The surface covered on this target, a sulfurtransferase TusA family protein, consists of an exposed strand, a neighbouring helix rich in charged residues, and the nonpolar patch between them. The binder is a nanobody, numbered sequentially rather than by an antibody scheme. All structures and binding outcomes here are predicted, not measured.

Target sequence: MGEAGEGHGITHRLDVLGFNCPVPVAKTREALEELANGNVLEVLADDPETLQDMPLLIGRGPHALLEVNKEEGEIRFVIEVKA

Starting binder: QVQLVESGGGLVQPGGSLRLSCAASGSISSDSIMGWYRQAPGKQRELVAHIKGDGSTKYADSVKGRFTISRDNAKNTVYLQMNSLKPEDTAVYYCNERGEIDLRSDSPGKLYKLSWGQGTQVTVSS

This is the structural model for those sequences.
């Protein structure tokens, strides 16, 4: 069950606001290991290095990076889990 | 798995009131956070209010003073009392529950599982 309007049903949220490399990427990797095929993970970060590191992490694995948004210093990643 | 069922939406004139209810079933953590989000056509879903198991609350600035969230832990139900409604409050209102998932490492960062209701339409129009 997701929301209308965006096309992505967020099932999980990872809050890593306030933390710098390596915490956001490392915690995202750990979270993805706990999730199941079809889950959709929203990651909330504010370290600008995540704009480079997150696509690299996701691009090397089976998961799909659906969305990246940056507004007012917050960066939102939406990742579809493909196991 | 948690299932959430919203009720109480409808059509109301500006200045009117509505009370939304969201009943939760299934397994819910005592530390879970329940809340209301809303989404107007063509806009992103936004937080309206949330309430923790201990009763502490937060509200979006746009609704502060007009809306009140409350929780009946015995019934696993959260309520949103909406007063002084305005046309800009028109949206589909979604109930949400989020429960923390323990990850293997003790490093910072919190993972939450989100459960969403089907939504209830609130329309404020003269």
């Amino acid at each position: 069950m997701g929301e209308a309007g965006e096309g992505h049903g967020i099932t999980h949220r990872l809050d890593v606001l306030g933390f710098n490399c390596p915490v956001p990427v490392a915690k995202t990797r750990e979270a993805l290991e706990e999730l199941a095929n079809g889950n959709v993970l929203e990651v909330l970060a504010d370290d600008p290095e995540t704009l480079q590191d997150m696509p690299l992490l996701i691009g090397r694995g089976p998961h799909a990076l659906l969305e990246v948004n940056k507004e007012e210093g917050e960066i939102r990643f939406v990742i579809e889990v493909k196991a | 798995q948690v299932q959430l069922v919203e009720s109480g939406g409808g059509l109301v004139q500006p200045g009117g009131s509505l009370r939304l209810s969201c009943a939760a079933s299934g397994s819910i953590s005592s530390d879970s956070i329940m809340g209301w989000y809303r989404q107007a056509p063509g806009k992103q879903r936004e937080l309206v209010a949330h309430i923790k198991g201990d009763g502490s609350t937060k509200y979006a600035d746009s609704v502060k003073g007009r809306f009140t969230i409350s929780r009946d832990n015995a019934k696993n139900t959260v309520y949103l009392q909406m007063n002084s409604l305005k046309p800009e409050d028109t949206a589909v209102y979604y109930c949400n529950e989020r429960g923390e998932i323990d990850l293997r490492s003790d490093s910072p960062g919190k993972l939450y599982k989100l459960s969403w209701g089907q939504g209830t339409q609130v329309t404020v129009s003269s």

The nanobody makes contact mainly through its CDR3 loop, where all the edits fall. Binder Lys110, Tyr112 and Leu114 pair backbone to backbone with target Asp15, Arg13 and Thr11, respectively. Binder Leu111 lies between strand and helix, while residues 103 to 108 follow the helix.

## Trial 1

Leu103Ser, Ser105Thr, Pro108Lys and Leu111Pro make the modelled interaction much weaker than that of the starting design, the running best. The variant cannot be placed reliably. Plausibly it misses the nonpolar contacts of Leu111 with target Leu14 and Ala31, and of Pro108 with target Phe19 and Val23. Proline may also distort the paired strand.

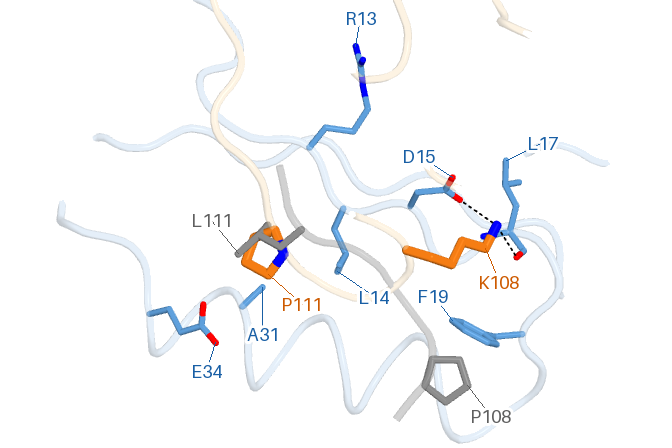
Leu111Pro and Pro108Lys, with old side chains gray, new ones orange, and target residues including Leu14, Phe19 and Ala31 blue. Throughout, dashed lines are the polar contacts of just the one model drawn; the discussion ignores those that don't recur across predictions.

## Trial 2

With Leu103Tyr, Arg104Tyr, Ser105Asn and Tyr112Gln, binding is far less likely, by the model. The first three positions originally all touch target Glu30, and two aromatic rings may be hard to fit there. No dependable pose emerges to check this.

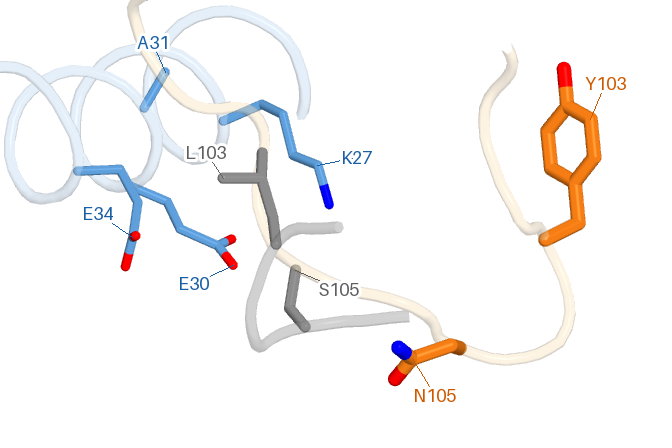
Leu103Tyr and Ser105Asn, laid onto the earlier pose beside target Lys27, Glu30, Ala31 and Glu34.

## Trial 3

Leu103Ile and Ser105Gln weaken the modelled interaction. Leu103 rested against the target helix and Ser105 hydrogen-bonded to its Lys27 and Glu30, but neither replacement keeps a lasting contact. Binder Arg104 and Ser107 also lose backbone hydrogen bonds, suggesting that similar chemistry is not enough when shape changes.

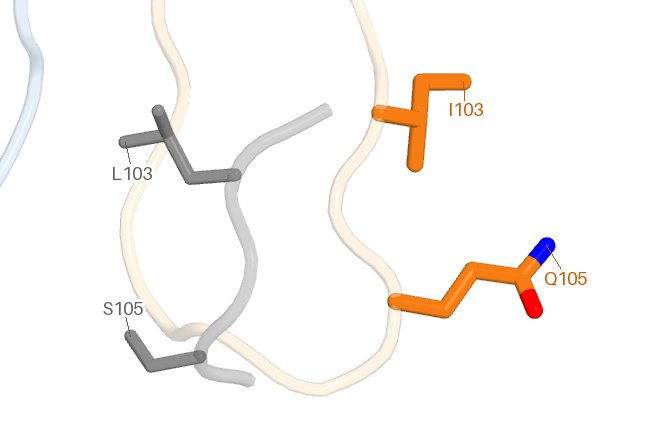
Leu103Ile and Ser105Gln, with the old binder laid onto the new pose and no target residue near enough to draw.

## Trial 4

Arg104Asn, Leu111Met, Lys113Glu and Leu114Phe leave the nanobody less likely to bind, by the model. Lys113 lay against target His12, and Leu114 along target Ile10 to Arg13. The fit along the strand may suffer, though the new pose is too uncertain to tell.

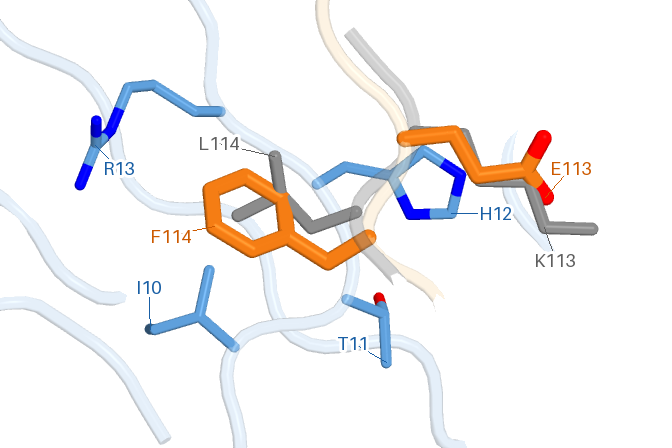
Leu114Phe and Lys113Glu beside target Ile10, Thr11, His12 and Arg13.

## Trial 5

After Leu103Thr and Ser105Asn, the modelled interaction gets weaker. Both positions disengage, the binder shifts, and its Arg104 and Ser107 lose their hydrogen bonds to target Glu30 and Lys27. As in trial 3, the original pair appears to hold its neighbours against the helix.

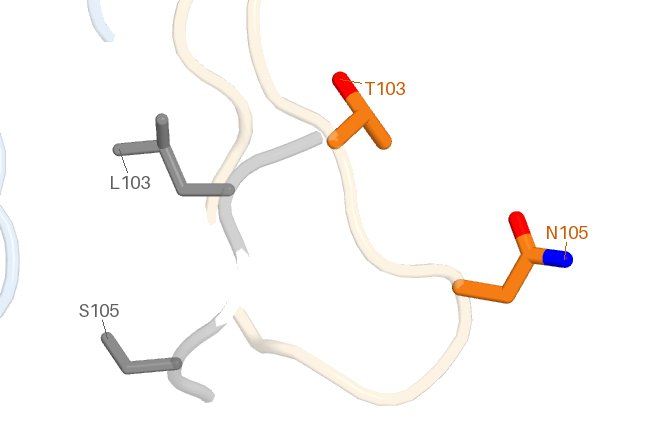
Leu103Thr and Ser105Asn, with the old binder laid onto the new pose and no target residue within drawing range.

## Trial 6

Ser105Phe and Leu111Phe greatly weaken the modelled interaction. The hydroxyl that bonded to target Lys27 and Glu30 is gone, and a ring replaces the leucine beside target Leu14 and Ala31. Without a trustworthy pose, crowding is only a guess.

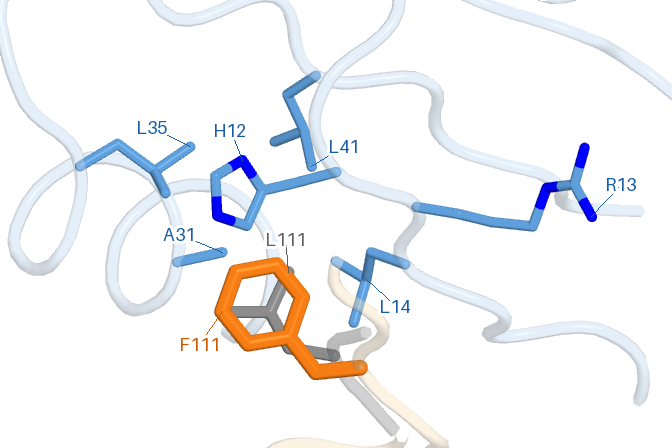
Leu111Phe among target His12, Leu14, Ala31, Leu35 and Leu41.

## Trial 7

Combining Ser105Gly with Leu114Phe makes binding much less likely, by the model. The new placement is unresolved, but glycine cannot supply serine's side-chain hydrogen bonds, and phenylalanine may fit the target strand less well than leucine.

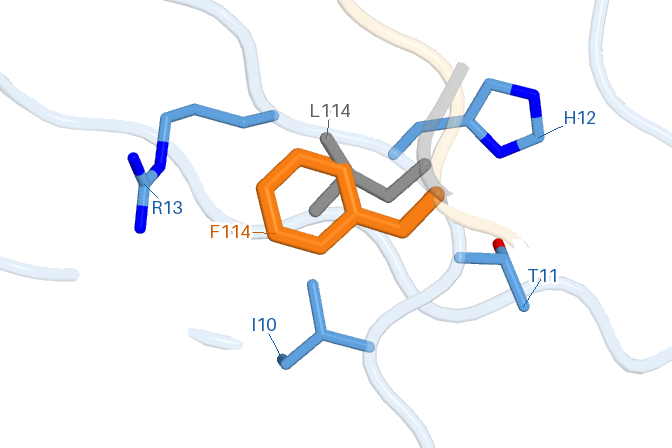
Leu114Phe beside target Ile10 to Arg13.

## Trial 8

Leu103Asp and Pro108Leu give a weaker modelled interaction. Aspartate brings negative charge to a position that touched target Glu30 and Glu34, so repulsion is plausible. The pose is too doubtful to show whether Leu108 keeps proline's nonpolar contacts.

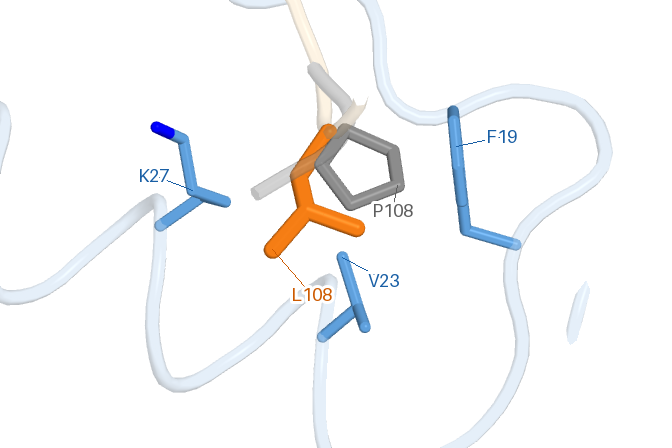
Pro108Leu near target Phe19, Val23 and Lys27.

## Trial 9

With Arg98Lys, Asp102Pro, Pro108Gly and Lys113Arg, the modelled interaction gets stronger. Position 108 trades contact with target Phe19 and Val23 for a backbone hydrogen bond to target Lys27. Binder Lys98 remains near the like-charged target Arg13, binder Arg113 still meets target His12, and position 102 still has no stable contact.

Elsewhere, binder Leu103 loses target Glu34, and binder Ser107 loses a hydrogen bond to target Lys27. The loop may settle into a better shape, but no single edit can be credited. All four carry forward in the new running best.

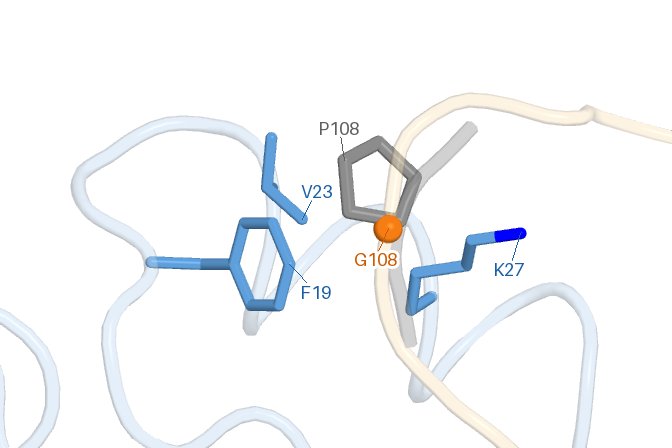
Pro108Gly near target Phe19, Val23 and Lys27.

## Trial 10

Leu103Ile, Ser107Ala, Gly108Ala and Tyr112Arg make the design far less likely to bind, by the model. No reliable pose results. Alanine might disturb the turn that bonds Gly108 to target Lys27, while arginine adds positive charge at a position paired with target Arg13.

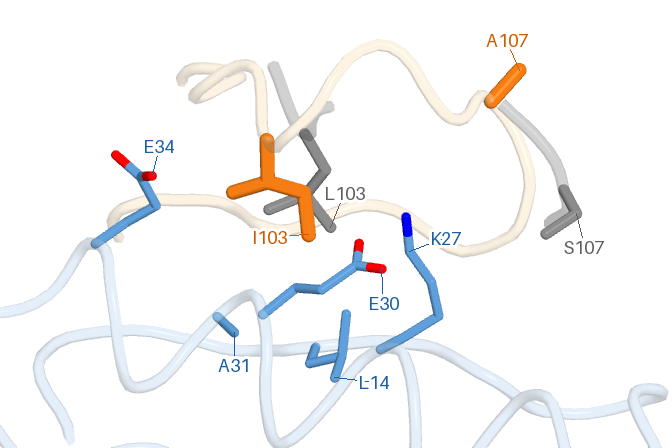
Leu103Ile and Ser107Ala with target Leu14, Lys27, Glu30, Ala31 and Glu34.

## Trial 11

Gly99Ile and Ser107Gly strengthen the modelled interaction. Before and after, position 99 has no persistent contact and position 107 only grazes the target. The gains lie elsewhere: binder Asp106 makes a backbone hydrogen bond to target Lys27, binder Leu103 reaches target Ala31, and framework Gln39 meets target Glu6. An indirect effect on loop shape seems likely. Both edits join the running best.

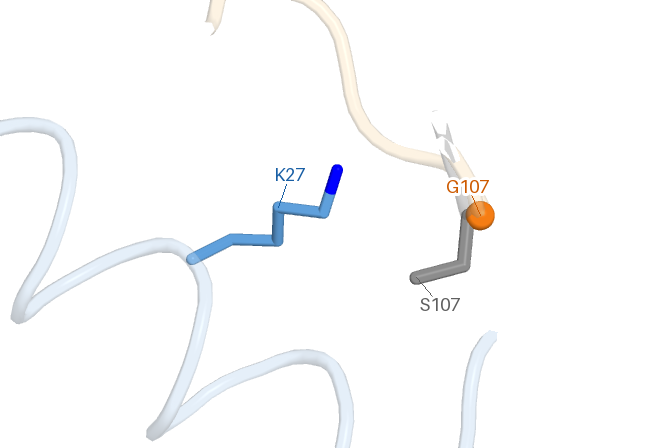
Ser107Gly beside target Lys27.

## Trial 12

Adding Gly109Ala and Tyr112Asn makes the modelled interaction weaker. Alanine presses against target Phe19 and Lys27, where glycine only skimmed the surface, and Asn112 keeps the backbone pairing. However, binder Gly108 loses its bond to target Lys27, and framework contacts with target Glu6 and Gly7 disappear. The added methyl group may nudge the turn out of place.

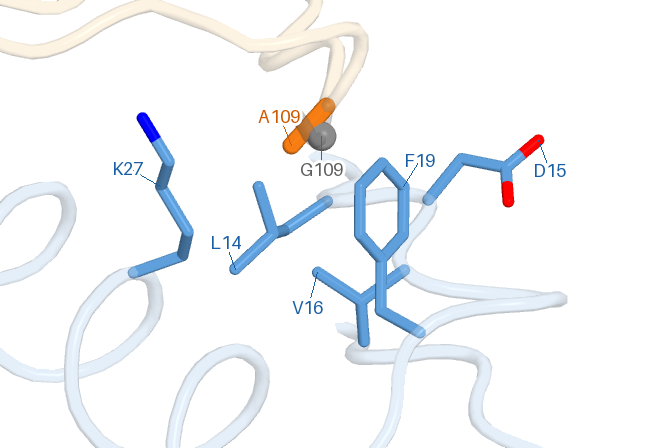
Gly109Ala near target Asp15, Val16, Phe19 and Lys27.

## Trial 13

Gly107Arg, Gly108Ser, Lys110Glu and Leu111Phe lower the modelled likelihood of binding. Phe111 reaches further than leucine, adding target His12, Glu34, Leu35 and Leu41, and Glu110 stays paired with target Asp15. Yet binder positions 105 and 108 lose backbone bonds to target Lys27, which Arg107 merely brushes, and the framework contacts go. The wider packing apparently fails to compensate.

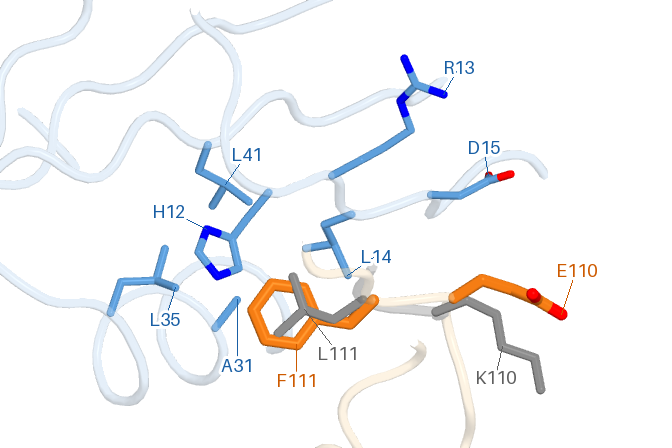
Leu111Phe and Lys110Glu with target His12, Leu14, Asp15, Ala31, Leu35 and Leu41.

## Trial 14

With Ser105Glu and Gly109Leu, the modelled interaction becomes much weaker. Glu105 keeps the backbone bonds to target Lys27 and Glu30 but loses serine's side-chain bonds, and may repel that glutamate. Leu109 gains packing against target Val16, Phe19 and Lys27, while binder Asp106 and Gly108 lose their bonds to the same lysine. Bulk at 109 again seems to disturb the turn.

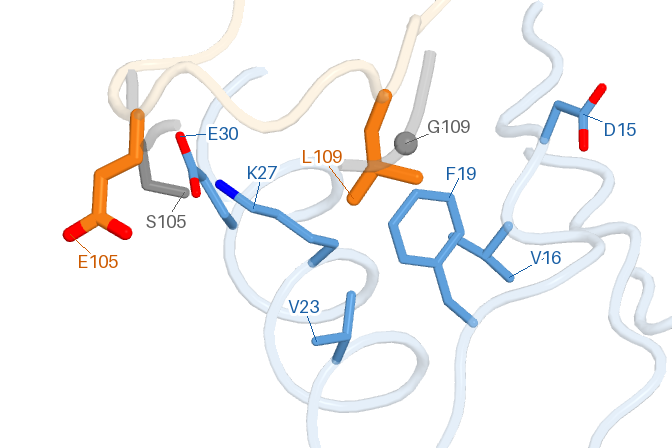
Gly109Leu and Ser105Glu with target Val16, Phe19, Lys27 and Glu30.

## Trial 15

Ser105Pro, Gly108Leu, Lys110Arg and Tyr112Asn make binding less likely, by the model. Strand pairing survives, and Leu108 keeps its backbone bond while adding contact with target Phe19 and Val23. Pro105, however, loses all of serine's hydrogen bonds, a likely cost alongside the lost framework contacts. Binder Asp106 gains a salt bridge to target Lys27 but approaches the like-charged target Glu30.

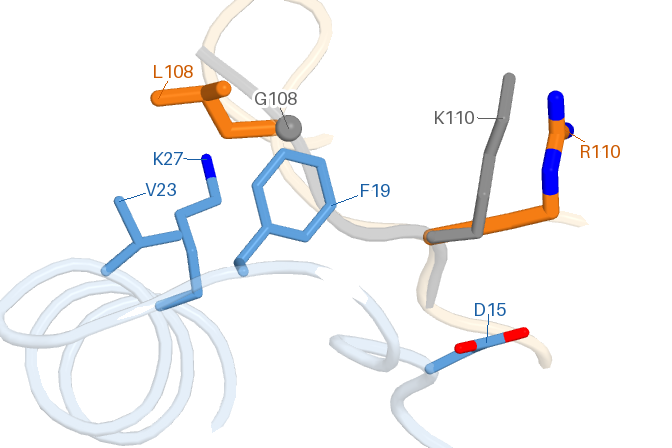
Gly108Leu and Lys110Arg with target Asp15, Phe19, Val23 and Lys27.

## Trial 16

Leu103Phe, Arg104Leu, Gly108Ala and Leu114Glu weaken the modelled interaction. Leu104 cannot keep arginine's salt bridges to target Glu33 and Glu34, and binder positions 104, 105 and 108 lose backbone bonds to the helix. Glu114 forms a salt bridge with target Arg13 but gives up packing along target Ile10 to His12. These losses seem to outweigh the gains, including the broader contact of Phe103.

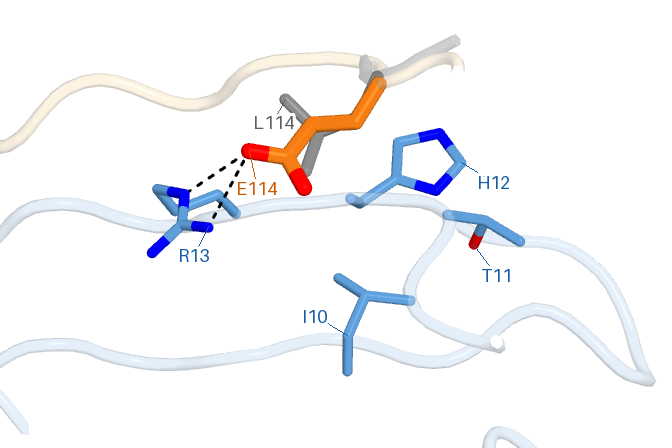
Leu114Glu beside target Ile10 to Arg13.

## The resulting design

The overall best comes from trial 11 and carries Arg98Lys, Gly99Ile, Asp102Pro, Ser107Gly, Pro108Gly and Lys113Arg. Its modelled interaction is much stronger than the starting design's, although the interface is predicted with only moderate confidence.

Final binder: QVQLVESGGGLVQPGGSLRLSCAASGSISSDSIMGWYRQAPGKQRELVAHIKGDGSTKYADSVKGRFTISRDNAKNTVYLQMNSLKPEDTAVYYCNEKIEIPLRSDGGGKLYRLSWGQGTQVTVSS

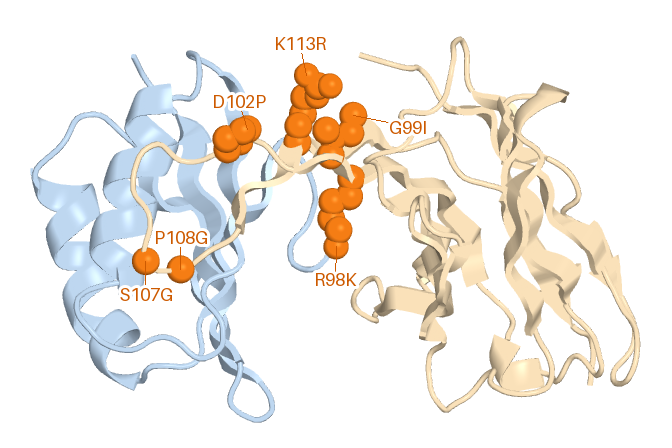
The final complex, with the target pale blue, the binder pale orange, and side chains that differ from the start as orange spheres.

## What the target wants

The predictions favor a loop that holds both strand and helix, though the preference at each position is inferred from grouped edits. Along the strand, they favor backbone pairing through binder positions 110, 112 and 114, with leucines at 111 and 114 for nonpolar packing. On the helix, they favor leucine at binder position 103, arginine at 104 facing target Glu33 and Glu34, and a small serine at 105 bridging target Lys27 and Glu30. Glycines at binder positions 107 to 109 appear to let the backbone turn close around target Lys27.

By the same predictions, it is best to avoid replacing binder Leu103 or Ser105, placing acidic side chains beside the helix's glutamates, or adding bulk that buys packing at the cost of hydrogen bonds to target Lys27.